Side-chain changes in a nanobody directed at mouse mucosal pentraxin

This site on mouse mucosal pentraxin offers a binder a few leucine and aromatic side chains, mostly on strands, among many polar and charged groups, mostly on loops. The chemical problem is to cover the nonpolar surface while replacing the hydrogen bonds that its polar neighbours would otherwise make with water.

Target sequence: QTDMKGKAFIFPQESSTAYVSLIPKVRKSLQNFTLCMKAFTDLTRPYSIFSYNTRTKDNEILLFVENIGEYMFYVGNLVAIFKAPTNLPDPVRICVNWESVSGIAEFWLNGKPLGRKGLNKGYTVGGDAMIIIGQEQDSFGGNFDAKQSFVGEIWDVSLWDHVVPLEKVSDSCNNGNLINWQALNYEDNGYVVIKPKLWP

Starting nanobody: EVQLVESGGGLVQAGGSLRLSCAASGFTFSDKSMGWYRQAPGKQRVVVASIFADGSTNYPDSVKGRFTISRDNAKNTVYLQMNSLKPEDTAVYYCAKNLGPSERGYHWGQGTQVTVSS

Predicted complex (target, then binder):
Amino acid sequence: QTDMKGKAFIFPQESSTAYVSLIPKVRKSLQNFTLCMKAFTDLTRPYSIFSYNTRTKDNEILLFVENIGEYMFYVGNLVAIFKAPTNLPDPVRICVNWESVSGIAEFWLNGKPLGRKGLNKGYTVGGDAMIIIGQEQDSFGGNFDAKQSFVGEIWDVSLWDHVVPLEKVSDSCNNGNLINWQALNYEDNGYVVIKPKLWP
Amino acid sequence: EVQLVESGGGLVQAGGSLRLSCAASGFTFSDKSMGWYRQAPGKQRVVVASIFADGSTNYPDSVKGRFTISRDNAKNTVYLQMNSLKPEDTAVYYCAKNLGPSERGYHWGQGTQVTVSS
Repeated sequence: QTDMKGKAFIFPQESSTAYVSLIPKVRKSLQNFTLCMKAFTDLTRPYSIFSYNTRTKDNEILLFVENIGEYMFYVGNLVAIFKAPTNLPDPVRICVNWESVSGIAEFWLNGKPLGRKGLNKGYTVGGDAMIIIGQEQDSFGGNFDAKQSFVGEIWDVSLWDHVVPLEKVSDSCNNGNLINWQALNYEDNGYVVIKPKLWP
Repeated sequence: EVQLVESGGGLVQAGGSLRLSCAASGFTFSDKSMGWYRQAPGKQRVVVASIFADGSTNYPDSVKGRFTISRDNAKNTVYLQMNSLKPEDTAVYYCAKNLGPSERGYHWGQGTQVTVSS
């Protein structure tokens, strides 16, 4: 495990080979989850921020940007779309939770809610997953497309197996019980660089 | 080269049924997830049915119970049976390989128009 506090993964250029796999503390099916992360990019094309596939399920959890300010959140390959105003390229803090019983996905950007939408009520997210940042998985752990790759910096990635109230999540709270930024298990592949983060 | 050819669309009255087909080529069909998507004018393309590599299926609430996705691996073909059609089902319907999230990044066919009149 690595304490990544104050550090970021840098994906310096468009690639079909550069990615980081995040290894959760436990592999379990999910009735609920919360995902928080920070990212910076100046990409204007589509790109993947967070990709979670099982051996048989594509887009089991996916956070994907189709257009600037247009966040596509997938659970079990069903999608909820959250739109935000956009300005100059700035870092973003993204938090989203999902609850199977109600089907509610709740999406926050930079500490402000973008709303709640119904998404895949009653579904169970499979636990035997490959979790990847930097690439979108067309198959389990692979089949990457450079035109969907992330270019920029990603940091403060946390995953919980429960709904965390997002209005109270501190900007410095990076202790997910499945993925914990301060005790991170990861493997980097290809051209990925770790540096101190540029933004506080 | 991946090719996906949708067919079976048309004009149908509300309450009616249509069966869409998607002929696929250029990849190993049997181990890929497949999906049907639709795009209404002025709206984003959204998934309406998924069939995963293990044969399991998933549907959004708006079509659940009315739409059924199936596949024939011997014919490299994916189907969408649409029953109890409503005017809000009017859209161009596309099939997709690997259940991709982006209009720009994946292989899409020309789609097939479904129009449901009241």

Residues are numbered sequentially along each chain, not by an antibody convention. Every structure and outcome here reflects a computed view of the interface, and none is a laboratory measurement. The starting binder engages the target mainly through CDR2 and CDR3. Each candidate makes one change to the working design, the best design up to that point, and is compared with it.

1. N98→H changes a CDR3 asparagine that rests against target D138. Predicted affinity falls, and N98 stays. The candidate cannot be placed on the target with confidence, so its contacts are unknown, but the ring may be too bulky for the space the amide occupies.

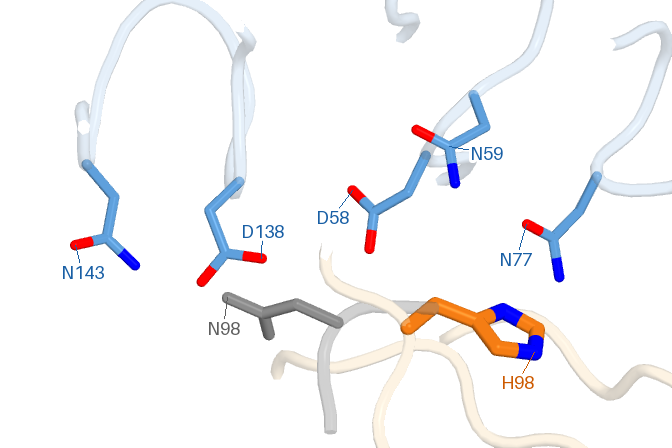
Binder N98→H with target D58, N59, N77, D138 and N143, showing the old side chain in gray, the new one in orange and target residues in blue. Only one of the repeated predictions is pictured each time, with dashes for its possible hydrogen bonds; the text follows the consensus of the predictions, so the two can differ.

2. F52→Y adds a hydroxyl to a CDR2 ring that lies against target K57 and N77. This candidate is expected to be a weaker binder and is set aside. No reliable pose emerges; one possibility is that the ring's surroundings leave no room for an extra atom.

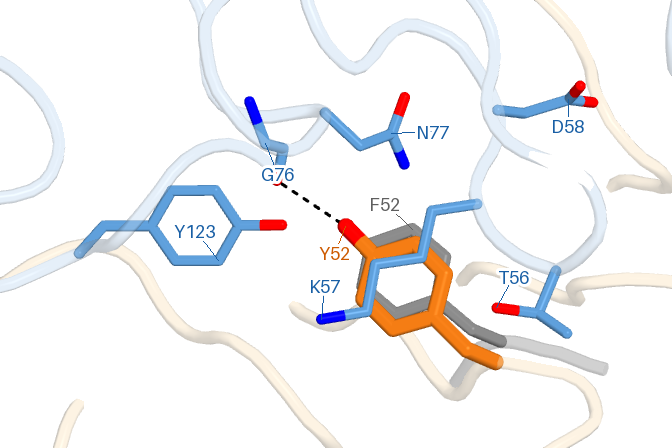
Binder F52→Y with target T56, K57, D58, G76, N77 and Y123.

3. N58→T alters a CDR2 residue that hydrogen bonds to the target's G76 backbone and to N120, and contacts L78 and Y123. Predicted affinity is slightly higher, and T58 enters the working design. Threonine keeps the G76 bond and both nonpolar neighbours, although the N120 bond is lost, as is one between binder S102 and target E66. Its methyl group may suit L78 and Y123 a little better than an amide does.

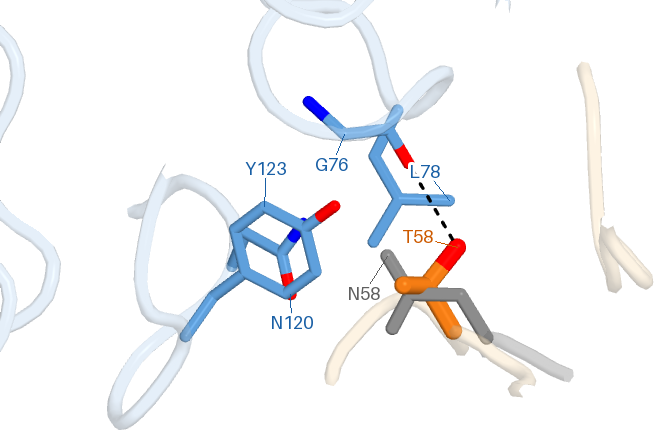
Binder N58→T with target G76, L78, N120 and Y123.

4. P101→S replaces the CDR3 proline that sits on target L62, F64 and Y74. Computed binding is about the same, so proline remains. Serine loses L62 but still meets both rings, and its backbone hydrogen bonds to Y74. Binder E103 and R104 also gain hydrogen bonds to target E66, with R104 adding a salt bridge. These polar gains may offset the reduced nonpolar cover.

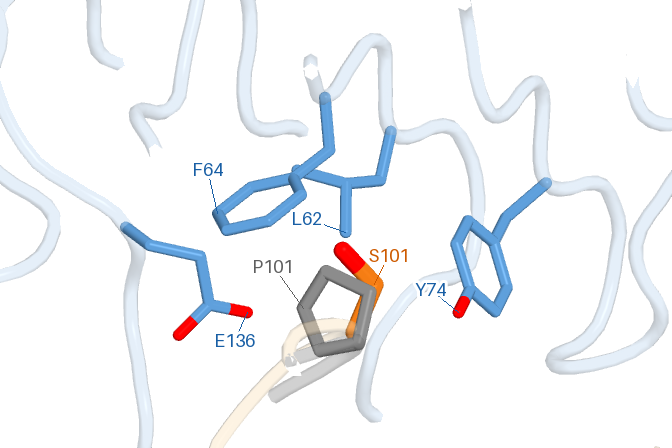
Binder P101→S with target L62, F64, Y74 and E136.

5. N98→K puts a positive charge at the CDR3 position that contacts target D138. Computed binding goes down sharply, and the change is dropped. The modelled placement is too uncertain to interpret. Since histidine also fares poorly, the position probably needs a compact side chain, and a nearby acid is not enough to make lysine suitable.

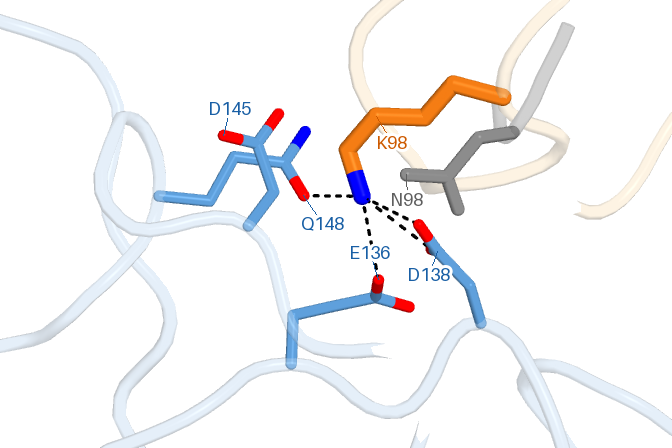
Binder N98→K, with the old binder laid onto the new pose, beside target E136, D138, D145 and Q148.

6. T58→W exchanges the CDR2 threonine, which bonds to the target's G76 backbone and touches L78 and Y123, for an aromatic residue. Predicted affinity is far lower, and T58 is retained. There is no dependable pose to inspect. Tryptophan plausibly overfills a space that accepts asparagine or threonine, and may be unable to reproduce their backbone bond.

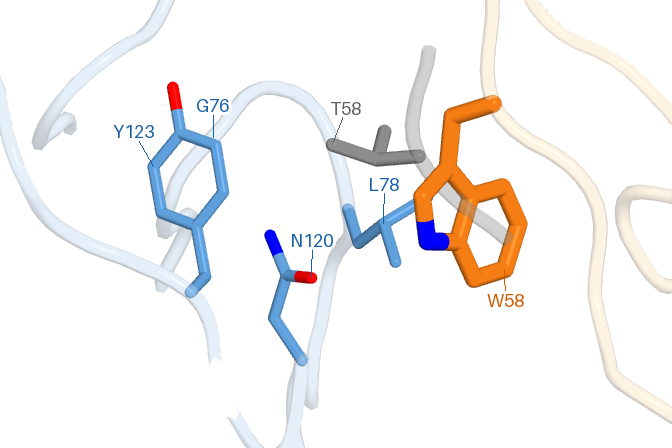
Binder T58→W with target G76, L78, N120 and Y123.

7. K32→N removes a CDR1 charge that only grazes target D138, S139 and N143. Predicted affinity is essentially unchanged, and K32 stays. Asparagine finds no lasting partner, and the pose shifts. Binder R104 leaves target P46 to form salt bridges with E136 and D138 and a hydrogen bond with Q148, while binder S33 and T58 lose their packing against target D58 and L78, respectively. The gains and losses appear to cancel.

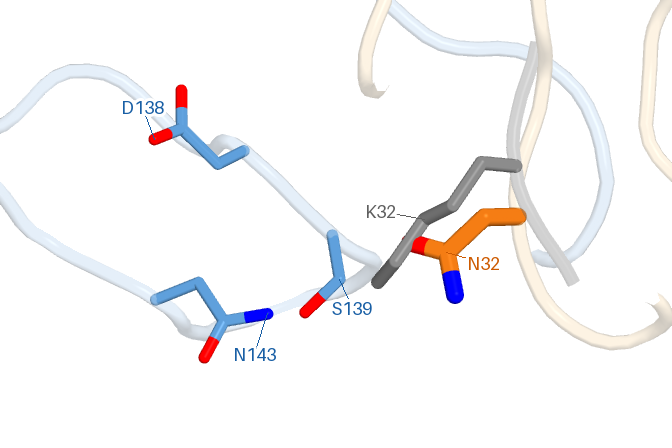
Binder K32→N with target D138, S139 and N143.

8. A53→L enlarges a CDR2 residue that makes only marginal contact with target T56. Predicted affinity rises, and L53 is carried forward. Leucine lies against T56, and the two backbones now share a hydrogen bond, although binder S33 loses its packing against target D58. The larger side chain likely helps seat CDR2 on this loop, steadying the backbone pairing.

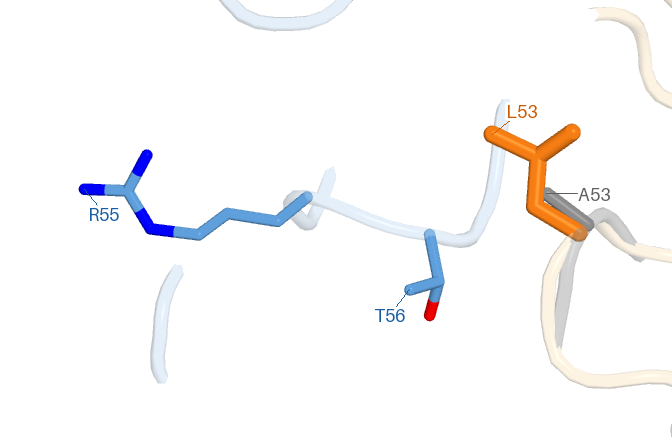
Binder A53→L with target R55 and T56.

9. G105→N adds a side chain at a CDR3 position that brushes target D145. Computed binding holds level, and glycine is kept. The asparagine only skims target E66. Binder G100, P101 and S102 gain hydrogen bonds to target N77, Q148 and E136, respectively, while binder F52, T58 and N98 each give up some packing. The interface seems to rearrange without net benefit.

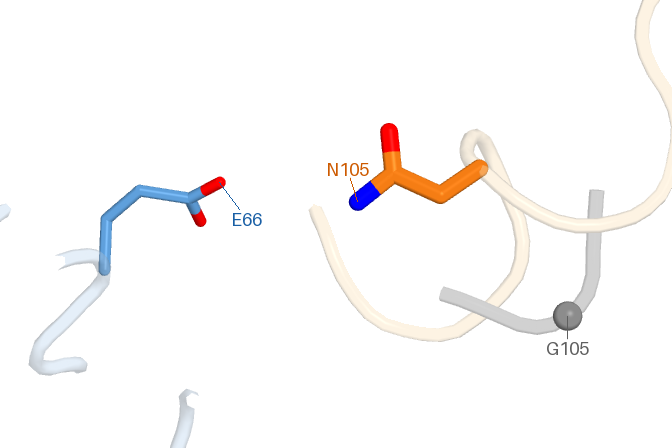
Binder G105→N, with the old binder laid onto the new pose, beside target E66.

10. Y106→D replaces a CDR3 tyrosine that bonds to target E136, D138 and Q148 in the starting complex but has no persistent contact in the working design. The candidate is expected to be a stronger binder, and D106 is adopted. Aspartate has no persistent contact either, so the contacts do not explain the gain.

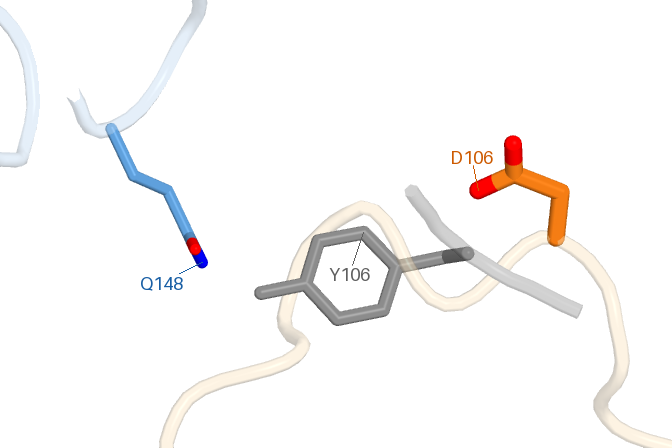
Binder Y106→D with target Q148.

11. F52→W enlarges the CDR2 ring that now lies against target K57, G76 and N77. Predicted affinity falls steeply, so F52 remains. Tryptophan touches the same residues, but binder L53 loses both its packing and its backbone bond with target T56, and binder S33 loses its hydrogen bond to target D58. New contacts by binder P60, E103 and R104 evidently do not compensate. Together with the tyrosine result, this suggests that a ring larger than phenylalanine disturbs the fit of its neighbours.

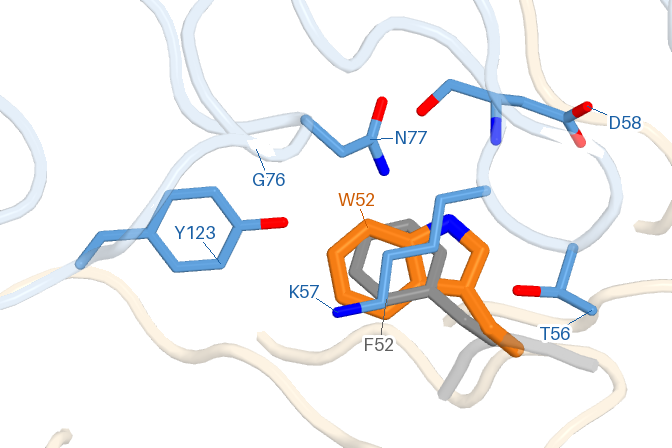
Binder F52→W with target T56, K57, D58, G76, N77 and Y123.

12. T58→W is applied with L53 and D106 present, the threonine still bonding to the target's G76 backbone and touching L78 and Y123. The result is expected to be a much weaker binder and is discarded. Its placement is again unresolved. The same outcome in both backgrounds supports a local limit on size.

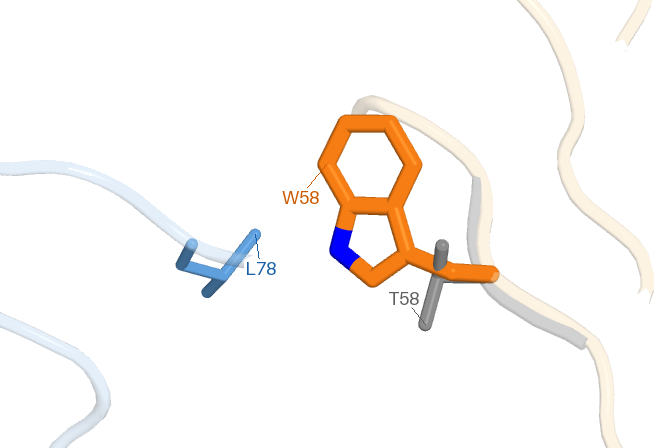
Binder T58→W, with the old binder laid onto the new pose, beside target L78.

13. S56→E introduces an acid at a CDR2 position in faint contact with target K57. Predicted affinity hardly moves, and serine stays. Glutamate lies along K57 and forms a salt bridge with it, and other contacts appear, including a hydrogen bond from binder K64 to the backbone of target K121. The ion pair may only repay the cost of stripping water from the charges and ordering flexible side chains.

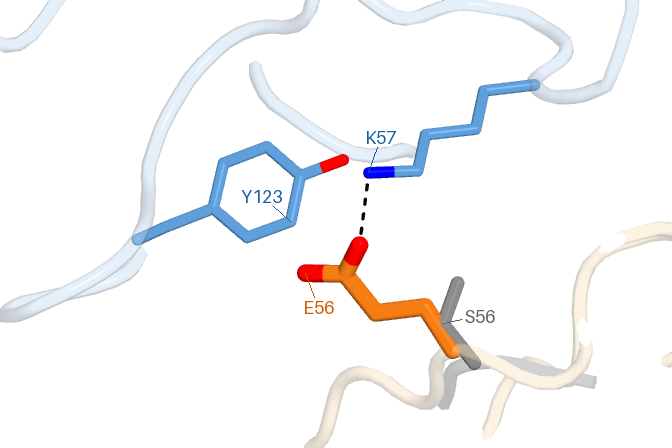
Binder S56→E with target K57 and Y123.

14. P101→S is made in the current working design, where proline covers target L62, F64 and Y74 and bonds through its backbone to Q148. Computed binding is little changed, and P101 is kept. Serine hydrogen bonds to Q148 but gives up the nonpolar contacts, while binder Y37 and E103 gain bonds to target N77 and E66, respectively. As in candidate 4, polar contacts may substitute for lost packing.

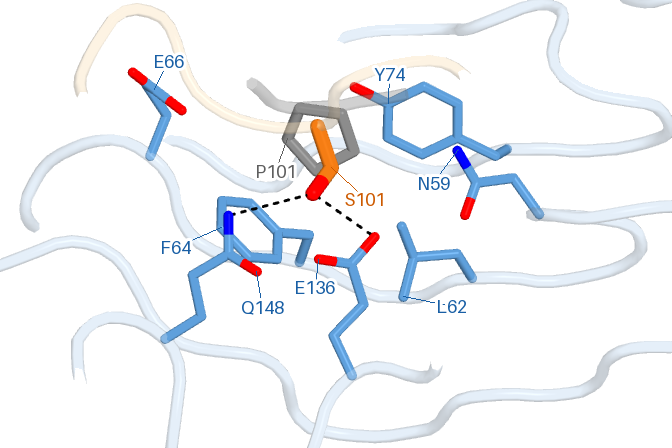
Binder P101→S with target N59, L62, F64, E66, Y74, E136 and Q148.

15. Y59→S removes a CDR2 ring that scarcely reaches target L78. Predicted affinity is about equal, leaving the working design as it is. Serine is just as peripheral. Binder L99 gains contact with target D58 and binder R104 a salt bridge with target E66, while binder D106 approaches the like charge of target D145. The ring probably contributes little to the interface.

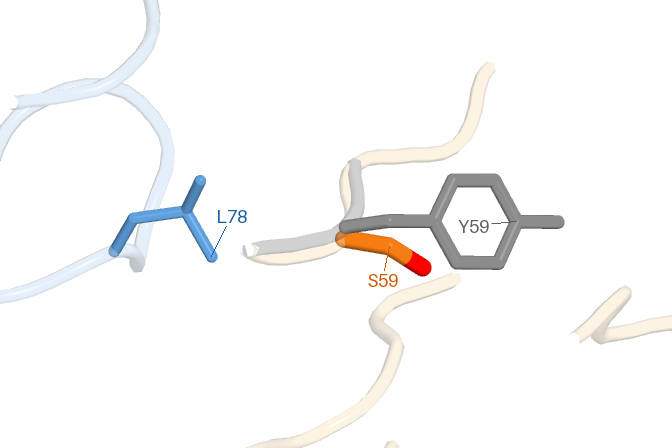
Binder Y59→S with target L78.

The best design overall is candidate 10, which combines N58→T, A53→L and Y106→D. Its predicted affinity is far higher than that of the starting nanobody, and its interface is modelled with moderate confidence.

Final nanobody: EVQLVESGGGLVQAGGSLRLSCAASGFTFSDKSMGWYRQAPGKQRVVVASIFLDGSTTYPDSVKGRFTISRDNAKNTVYLQMNSLKPEDTAVYYCAKNLGPSERGDHWGQGTQVTVSS

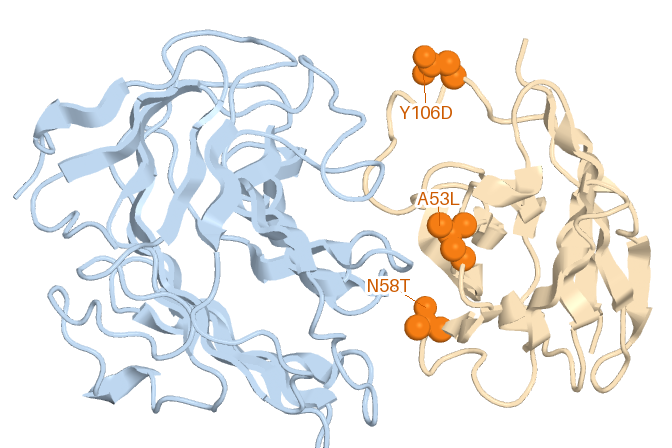
The whole final complex, with the target in pale blue, the binder in pale orange and the changed side chains L53, T58 and D106 as orange spheres.

The predictions favor a CDR2 that fits closely against target T56, K57 and G76 to L78. In the binder, this means phenylalanine at 52, leucine rather than alanine at 53, and a small hydrogen-bonding residue at 58, where threonine is slightly preferred to asparagine. Binder S33, S50 and D54 add hydrogen bonds to target D58, N77 and T56, respectively, though alternatives there are untested.

In CDR3, the backbones of L99 and G100 bond to target N59 and N77, R104 pairs with target D145, and P101 covers target L62, F64 and Y74, with serine an about equal substitute. The predictions also favor a compact asparagine at 98 and, for reasons the contacts leave open, aspartate over tyrosine at 106. They disfavor larger rings at 52, tryptophan at 58, and histidine or lysine at 98, and show no clear return from the changes tried at 32, 56, 59 and 105. On this evidence, side chains sized to preserve the backbone hydrogen bonds do more for predicted binding than charges added beside an opposite charge.